# Fitting a nanobody to an acidic strand and a basic helix on a bacterial peroxiredoxin

The residue to look at first on this target is a glutamate in an exposed strand. One whole loop of the starting nanobody gathers around it, offering an arginine, a proline, a lysine and an asparagine to a single acidic side chain. A short way off, a helix presents two lysines, so the binder has to satisfy both charges at once.

The target is a thioredoxin-dependent peroxiredoxin from Sutterellaceae, a member of a family of enzymes that break down peroxides. Every structure and every effect on binding described here was computed from models, and none of it has been tested in the lab.

Target sequence: MTDGRDLKAGDKAPDFELMTDAGESVRLSELRGHKVILYFYPEDNTPGCTAQAQDFRDTIKDFKALGYSIYGVSNDNQASHCDFRDRYKLTFPLLCDTDRTVSNLYGVMTEQVKDGKPRIRIERSTFVIDENGVLTHVLRNVVARVHVGELLKLLSGKDA

Starting nanobody, the first template: EVQLLESGGGLVQAGDSLRLSCAASGRTFSLFAMGWFRQAPGKEREFVAAIRPKNGRTYYADSVKGRFTISRDNAKNTVYLQMNSLKPEDTAIYYCAADTAWGVEGYKLADLMDYWGQGTQVTVSS

This is the structural model for those sequences.
């Protein structure tokens, strides 16, 4: 059985279909021919998630020059994503994983037992996907305020 | 590679109608958010209209709302701009543009378009 926590470079990125903040569905398998950065974050409008989204917004032209499209994923609903995008002028789609099905599929949802009670946490993670739908990088537990800069460096040095 | 070719421009009088067409080559037209931008001499290229690939939702600049209509025909790989009640200030080169990241609000920003046509001139005389 496929466990999303075992995803690694070279694996086919698991397919999914999610609604965007614009009310239109995106299916990953329809994006063949295009490179994709798929990043998971815990929650709209929190300081770390906001800093990361702003960094993506401020560098989006650099990523597009390398052939990448950026998609952000959280379990927030469409109304929350619209507010987040409008407030911070974000220029890439936000995907609504409200039942956490895709977060589970990608193994970014961890369960911890603390004081006998389960607690669910979302790992801040980025999956880099090539034109054939194949993962080229799986970056888990990234640091919000430096990740985008490090990612751009990584992808620029690898594709040059 | 995607190529976009505009047609239908010309010289008309204020109040007239004109229909622009943009023929796309390539296999992925149905995945593109399509749009029209325009550029008057000495001015920045500005957003005119956009249409989403799947739900067909349309967006318009305030200056053209109620007068212009964008539509698409995925079977013909073509997007259209119907321009009614034309005014001299609509005079510009009109560009077809495409963005492969459908579902993004960035399609209104010229800097984020993946592909551009060569443009077609529309001139509206008073």
């Amino acid at each position: 059985m496929t466990d999303g926590r075992d995803l690694k470079a070279g694996d086919k990125a698991p397919d999914f279909e999610l609604m965007t903040d614009a009310g239109e569905s995106v299916r990953l398998s329809e994006l063949r021919g295009h490179k994709v950065i798929l990043y998971f974050y815990p929650e709209d409008n929190t300081p770390g998630c906001t800093a990361q989204a702003q960094d993506f917004r401020d560098t989006i032209k650099d990523f597009k020059a390398l052939g990448y499209s950026i998609y952000g994923v959280s379990n927030d609903n469409q109304a929350s994503h619209c507010d987040f995008r409008d407030r911070y002028k974000l220029t890439f789609p936000l995907l609504c994983d409200t039942d956490r099905t895709v977060s589970n599929l990608y193994g970014v949802m961890t369960e911890q037992v603390k004081d006998g009670k389960p607690r669910i946490r979302i790992e801040r993670s980025t999956f880099v996907i090539d034109e054939n739908g194949v993962l080229t990088h799986v970056l888990r537990n990234v640091v919000a305020r430096v990740h985008v800069g490090e990612l751009l460096k990584l992808l620029s040095g690898k594709d040059a | 590679e995607v190529q976009l070719l505009e047609s239908g421009g010309g010289l008309v009088q204020a109040g007239d109608s004109l229909r622009l067409s943009c023929a796309a080559s390539g296999r992925t037209f149905s995945l593109f958010a399509m749009g029209w931008f325009r550029q008057a001499p000495g001015k920045e290229r500005e957003f005119v209209a956009a249409i989403r690939p799947k739900n067909g939702r349309t967006y318009y600049a305030d200056s053209v709302k109620g007068r212009f209509t964008i539509s698409r025909d995925n079977a013909k790989n073509t997007v259209y701009l119907q321009m009614n009640s034309l005014k001299p200030e609509d005079t510009a080169i009109y560009y077809c543009a495409a963005d492969t990241a459908w579902g993004v609000e960035g399609y209104k920003l010229a800097d984020l378009m993946d592909y551009w046509g060569q443009g077609t001139q529309v001139t509206v005389s008073s």

Residues are numbered sequentially along each chain, not by an antibody scheme. The glutamate is the target's E24, and the helix lysines are its K61 and K64. In the starting model, the binder's CDR2 (R52, P53, K54, N55) covered E24, while D99, D111 and D114 of CDR3 formed salt bridges with the lysines. The binder's L112 lay among the target's I60, K64 and T91, and its L31, in CDR1, rested against E30.

## CDR2 over E24

The first variant carried P53F, in the middle of CDR2. Binding after P53F was predicted to be far weaker than for the template, so P53 stayed. The proline had sat directly against the target's E24. With phenylalanine, the model gave no placement of the binder that could be trusted, so there are no new contacts to compare. A likely reason is size: the ring is much bulkier than proline in a spot already close to the target.

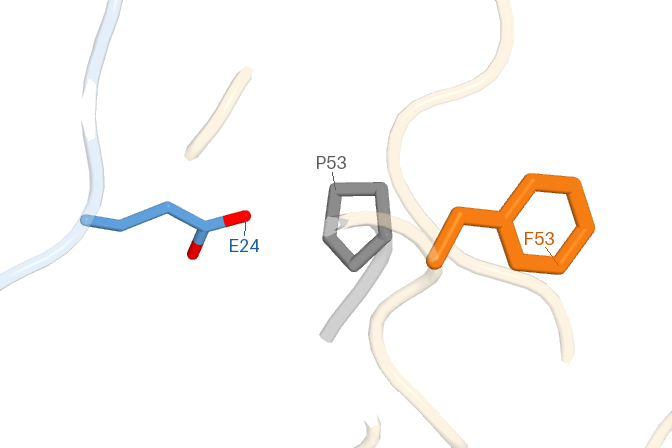
P53F beside the target's E24, with the old side chain in gray, the new one in orange and the target in blue. Dashes in these pictures mark polar contacts in a single prediction; a bond that most other predictions lack is treated as absent in the text.

Next came N55L, two positions along the same loop. In the N55L variant, the interaction with the target was predicted to be severely weakened, and the template was left unchanged. N55 had rested on the target's E24 and hydrogen-bonded to it through its own backbone. No dependable pose came back for the leucine version. Leucine probably suits this place badly because it puts a greasy side chain, unable to hydrogen-bond, beside a charged one.

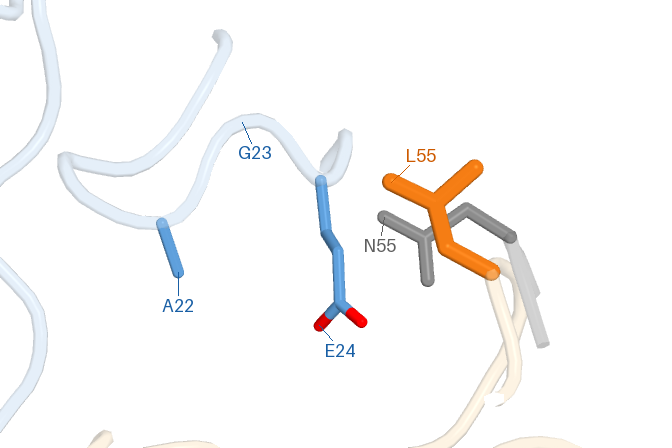
N55L with the target's A22, G23 and E24.

R52Y changed the arginine at the start of the loop. What it did to binding, relative to the template, was predicted to be essentially nothing, and R52 was retained. The arginine had lain against the target's A22 and E24 and formed a salt bridge with E24. Tyrosine gave up the salt bridge but still covered both residues, and elsewhere the binder's R27 and N55 gained hydrogen bonds to the target's H34 and E24. The aromatic ring's contact area may have made up for the lost charge.

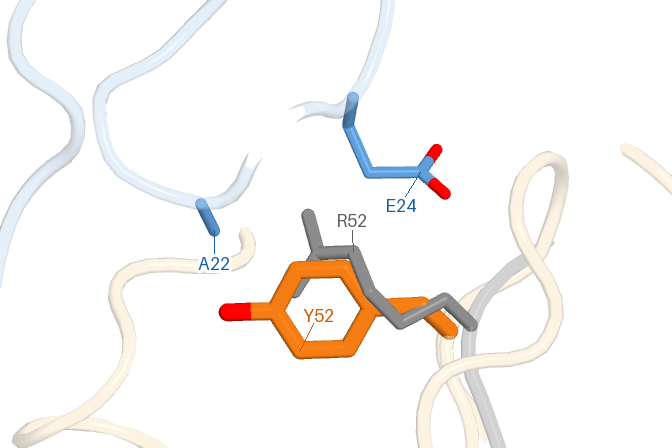
R52Y with the target's A22 and E24.

N55E returned to the asparagine. Compared with the template, it was predicted to reduce affinity for the target drastically, and N55 stayed in place. As with leucine, the model could not settle on a believable pose, so the contacts around E24 cannot be followed. Here the plain suspicion is charge: a glutamate at this position would bring a second negative group up to the target's E24.

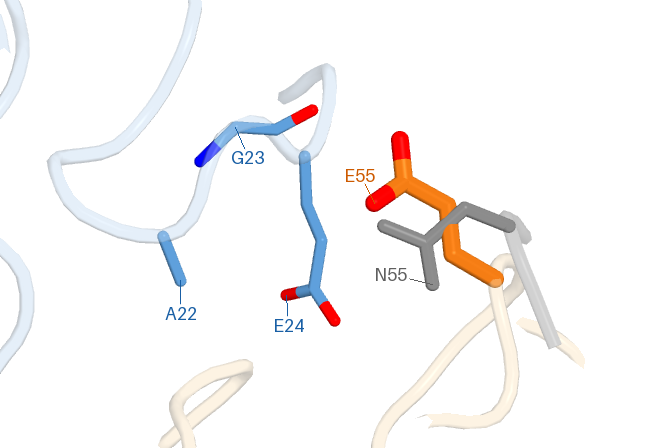
N55E with the target's A22, G23 and E24.

## CDR3 between I60, K64 and T91

L112N moved to the far side of the interface, late in CDR3. For L112N, the model expected binding to fall below the template's, though not collapse, and the leucine was kept. L112 had filled a space between the target's I60, K64 and T91. Asparagine lost that packing and kept only a hydrogen bond from its backbone to K64. The salt bridge from the binder's D111 to K61 also disappeared, as did W102's contact with the target's L31. A small polar side chain probably could not replace leucine's hydrophobic surface.

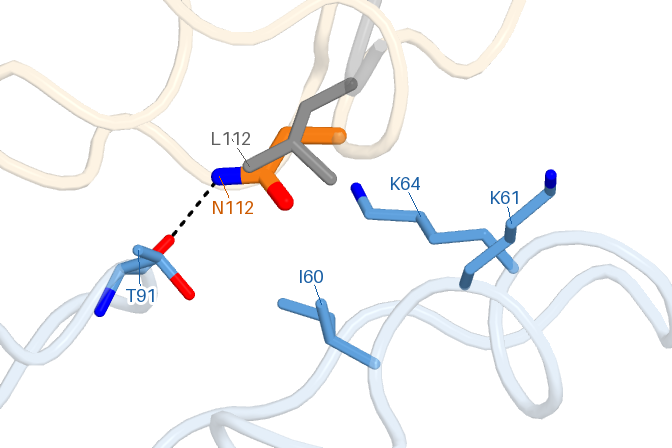
L112N with the target's I60, K61, K64 and T91.

## CDR1 beside E30

L31I was a subtle swap in CDR1, one branched aliphatic for another. Binding after L31I was predicted to be stronger than for the template, and the mutation was carried forward. The local contacts do not account for this: L31 had rested firmly on the target's E30, whereas I31 only grazed E30 and H34. The gains appeared in CDR3, where the binder's E105 now reached K89 and T91, though W102 lost the target's L31. Why isoleucine should favor that arrangement is unclear.

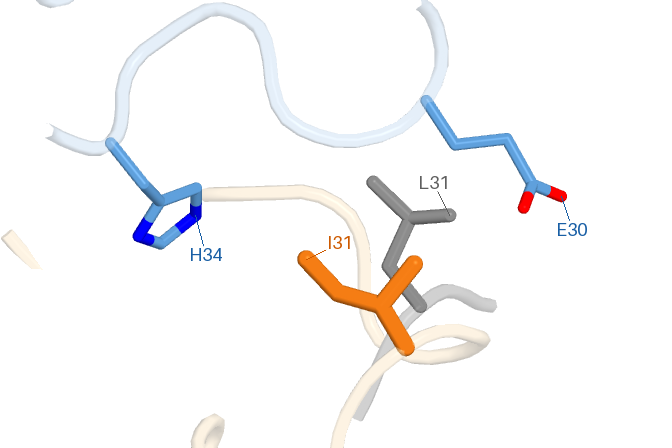
L31I with the target's E30 and H34.

## CDR3 across H34, S69 and the helix lysines

The next variant combined T100H + L109Y + D114S, all in CDR3. In this variant, the interaction with the target was predicted to be strengthened relative to the template, and all three mutations were carried forward. T100 had made only light contact with the target's H34, S69 and Y71; H100 packed against H34 and S69 and hydrogen-bonded to both. Y109 touched T91 as lightly as L109 had. S114 gave up D114's salt bridge with K64, and L112 lost I60. Histidine's larger, polar ring may have helped, but the three changes were never separated.

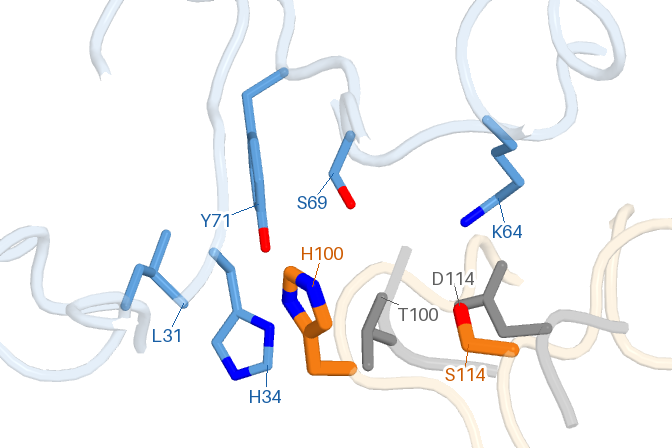
T100H and D114S with the target's L31, H34, K64, S69 and Y71.

A101W + V104F + E105Y then altered the middle of CDR3. What this variant did to binding, relative to the template, was predicted to be a very large reduction, and none of it was adopted. A101 had sat on the target's S69 and Y71; W101 moved to V26. V104 had covered A22 and R85, and F104 held nothing firmly. Y105 traded E105's contacts with K89, L90 and T91 for new ones, including hydrogen bonds to T20 and E24. The whole binder shifted, perhaps because so much added bulk no longer fitted the old arrangement.

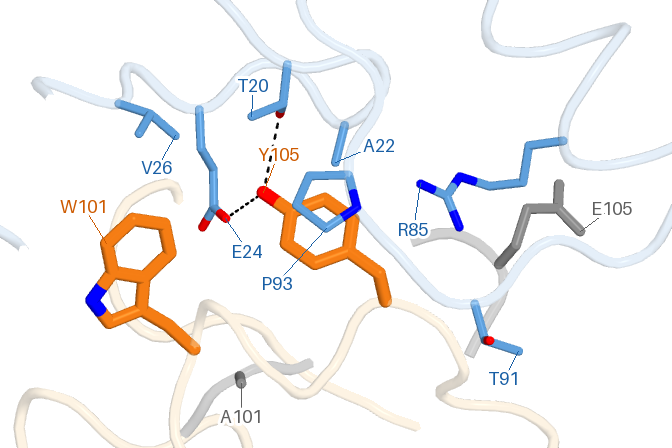
E105Y and A101W with the target's T20, A22, E24, V26, R85, T91 and P93, the old binder laid onto the new pose.

H100T + G103H + L112E reversed the recent histidine and added two further changes. Compared with the template, this variant was predicted to reduce affinity for the target drastically, so all three were dropped. T100 fell back to light contact with the target's H34, S69 and Y71, without the histidine's hydrogen bonds. H103 gained packing and hydrogen bonds at D21 and R85, while V104 lost A22 and R85. E112 kept T91 but no longer packed against K64. The lost histidine contacts probably contributed, though the blame cannot be divided.

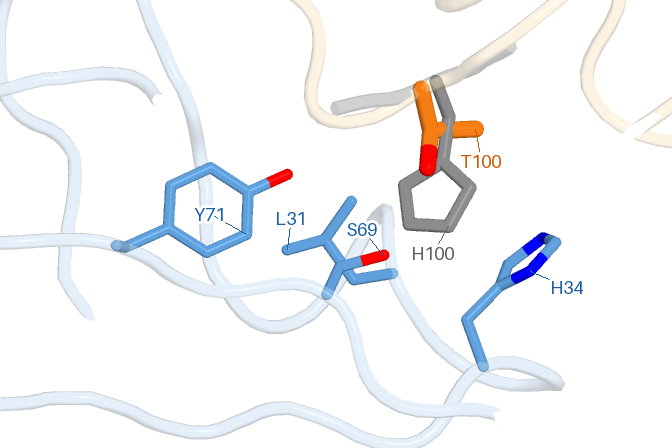
H100T with the target's L31, H34, S69 and Y71.

## R52 facing E24

R52D revisited the first position of CDR2. For R52D, the model expected binding to fall very far below the template's, and the arginine remained. R52 had packed against the target's A22 and E24 and paired its charge with E24. The aspartate version had no reliable pose, so its contacts cannot be read. Since tyrosine was tolerated here, losing the positive charge is not a sufficient explanation; placing a short, negative side chain near E24 is the more likely problem.

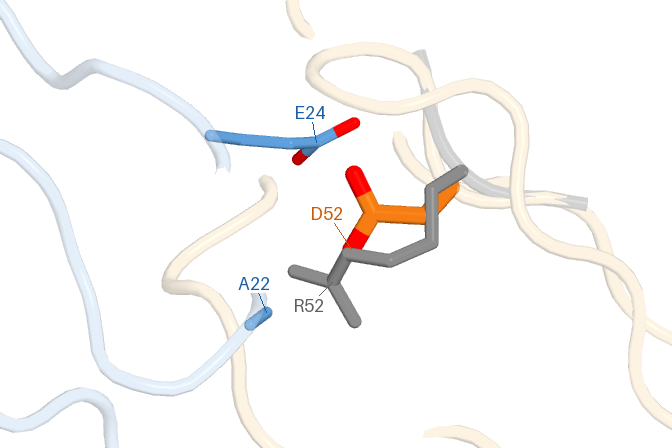
R52D with the target's A22 and E24, the variant laid onto the earlier design's pose.

## CDR3 near T91 and K61

W102V replaced a large aromatic in CDR3 with a small aliphatic. Binding after W102V was predicted to be stronger than for the template, and valine was carried forward. By this stage W102 had no lasting contact with the target, and V102 did little more than brush T91. Meanwhile, R52 lost its packing on A22 and L112 lost K64. The contacts therefore do not explain the gain; at most, they suggest that the tryptophan was contributing little.

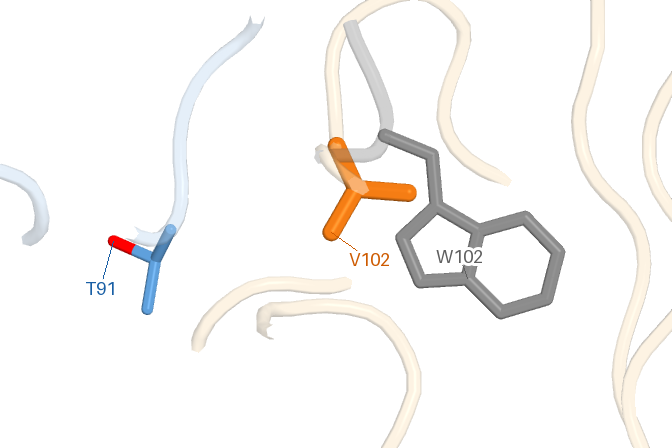
W102V with the target's T91.

D111G + L112F + S114G came next, the last of these acting on the serine introduced earlier. In this variant, the interaction with the target was predicted to be severely weakened, and the template was not altered. G111 lost both the packing and the salt bridge that D111 had made with K61. F112 spread over I60, K61 and T91, more than L112 had covered, yet this did not rescue the design. G114 lost S114's faint contact with K64. The missing negative charge opposite K61 is a reasonable suspect, but it was not tested alone.

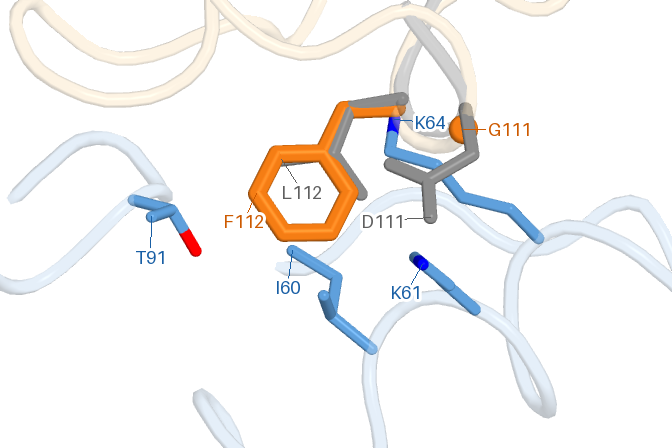
L112F and D111G with the target's I60, K61, K64 and T91.

## The middle of CDR3 over S69, Y71 and R85

R52G + A101P + E105S touched CDR2 and CDR3 together. What this variant did to binding, relative to the template, was predicted to be a very large reduction, and it was set aside. G52 lost the salt bridge and most of its contact with E24. P101 left S69 for the target's L31 and H34, with a backbone hydrogen bond to Y71. S105 gave up R85, K89 and L90, keeping T91 and adding F92. Several charged contacts went at once, which probably hurt, but no single mutation can be held responsible.

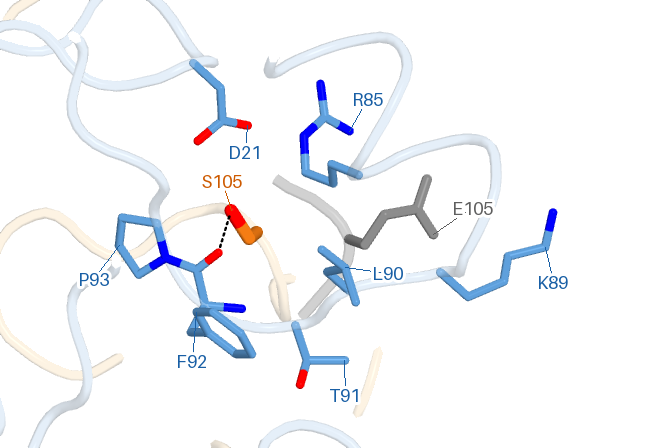
E105S with the target's D21, R85, K89, L90, T91, F92 and P93.

A101I tested position 101 by itself. Compared with the template, it was predicted to reduce affinity for the target, a plain loss rather than a drastic one, and alanine stayed. A101 had packed against both S69 and Y71, whereas I101 kept only Y71. R52 recovered its contact with A22, but that did not compensate. The larger side chain probably fits less well where alanine sat close to S69.

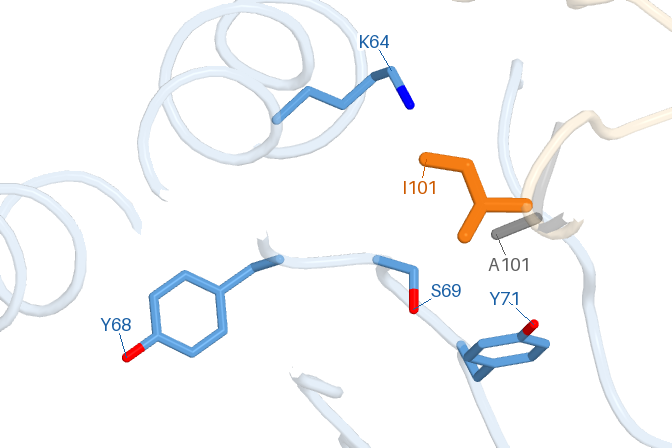
A101I with the target's K64, Y68, S69 and Y71.

T28I + I31F + A101P joined two CDR1 changes to one in CDR3. For this combination, the model expected binding to fall very far below the template's, and nothing was carried forward. Neither T28 nor I28 held the target, and F31 still packed against E30 as I31 had. P101 only skimmed Y71 and P93, losing A101's hold on S69 and Y71. H100 lost its hydrogen bond to S69, and L112 lost T91. Proline's rigidity may have disturbed CDR3, though the trio leaves that unproven.

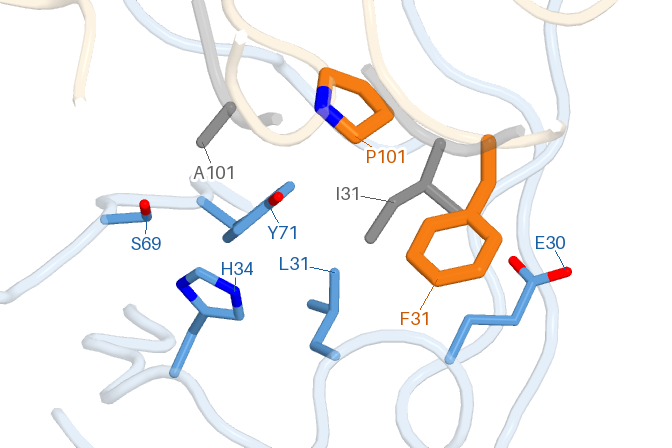
A101P and I31F with the target's E30, L31, H34, S69 and Y71.

V104F, seen earlier in a combination, was now made alone. Binding after V104F was predicted to be weaker than for the template, and valine was retained. F104 still packed against the target's A22 and R85, just as V104 had. The difference lay next door: E105 lost its contacts with R85 and K89, although it also moved out of range of the like-charged D86. The bulkier ring may have displaced its neighbor.

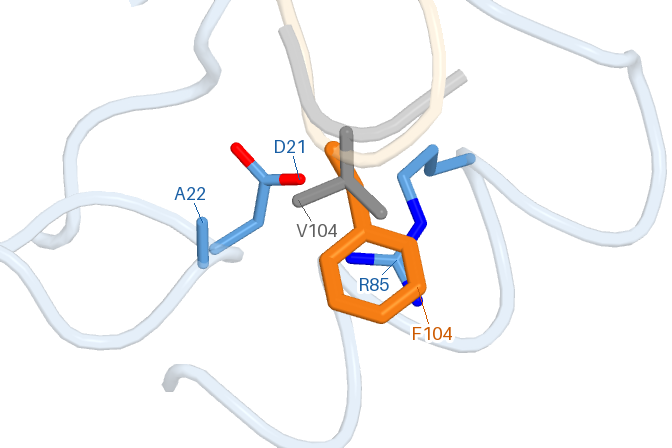
V104F with the target's D21, A22 and R85.

## CDR1 and late CDR3 near G33 and H34

R27T removed a positive charge from CDR1. In the R27T variant, the interaction with the target was predicted to be preserved, at about the template's level, and R27 stayed. Neither the arginine nor the threonine held any target residue for long, which fits the lack of effect.

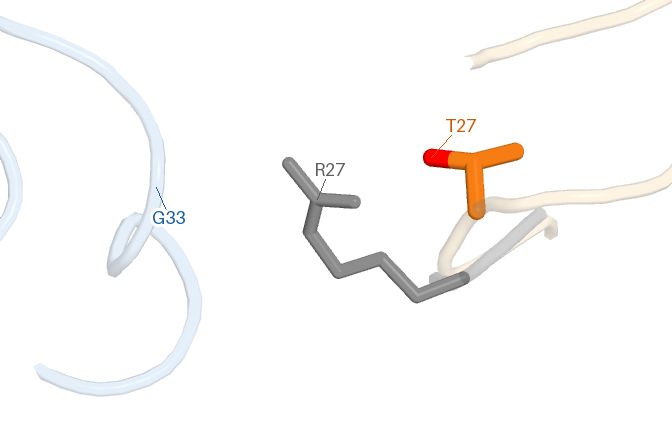
R27T near the target's G33.

Y115Q changed a tyrosine near the end of CDR3. What it did to binding, relative to the template, was predicted to be essentially nothing, and the tyrosine was kept. Y115 had only brushed the target's H34, and Q115 lost even that, so there was little contact to lose.

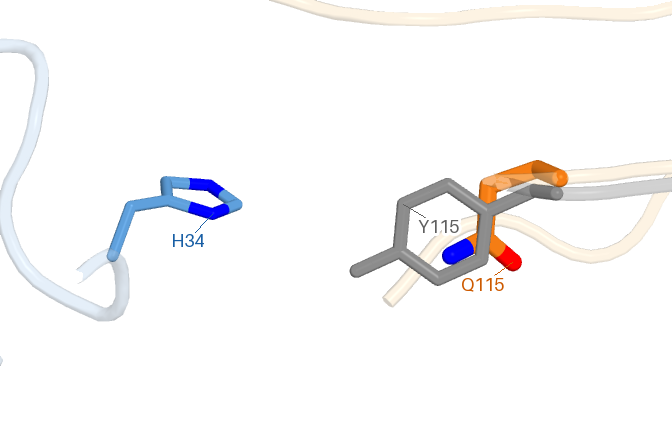
Y115Q near the target's H34.

## The final design

The overall best was the template that had accumulated L31I, T100H, L109Y, D114S and W102V. It was predicted to bind far more strongly than the starting nanobody, with a confidently modeled interface.

Final nanobody: EVQLLESGGGLVQAGDSLRLSCAASGRTFSIFAMGWFRQAPGKEREFVAAIRPKNGRTYYADSVKGRFTISRDNAKNTVYLQMNSLKPEDTAIYYCAADHAVGVEGYKYADLMSYWGQGTQVTVSS

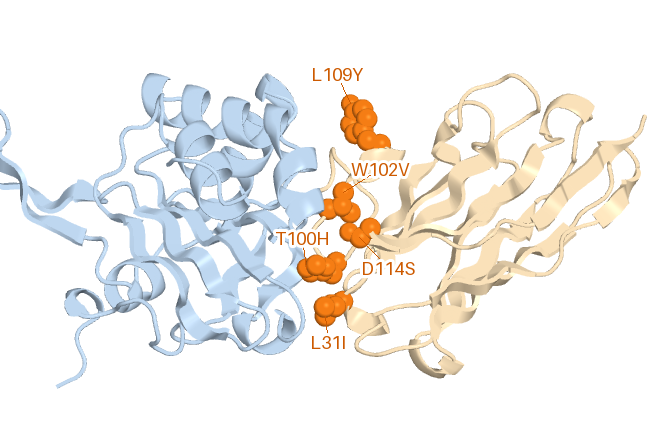
The whole final complex, with the target in pale blue, the binder in pale orange and the side chains that differ from the start as orange spheres.

## What this target wants from a binder

Around the target's E24, the predictions favor a CDR2 that keeps P53 and N55. Phenylalanine at 53, and either leucine or glutamate at 55, were each predicted to be very costly alone. Position 52 was more forgiving: arginine and tyrosine scored alike, but aspartate did badly, so acidic side chains look unwise there. K54, which formed a salt bridge with E30 and hydrogen bonds at E24 and S25 in the final model, was never varied.

Near the helix lysines, negative charge on the binder makes sense. D99 paired with K64 and D111 with K61 in the final model, although D99 was not tested and D111 was lost only within a combination. Position 112 favors leucine: asparagine alone was worse, while glutamate and phenylalanine failed only in company.

In the middle of CDR3, the predictions favor small side chains at 101 and 104. Isoleucine at 101 and phenylalanine at 104 were each worse alone. Histidine at 100 looks useful for reaching H34 and S69, but it arrived with two other changes and was removed alongside two more. E105 sits well beside R85 and K89 despite the nearby D86, though its replacements were only tried in groups.

Isoleucine at 31 and valine at 102 were each favored alone, for reasons the contacts do not show. Positions 27 and 115 seem to have room for change, judging by one substitution each.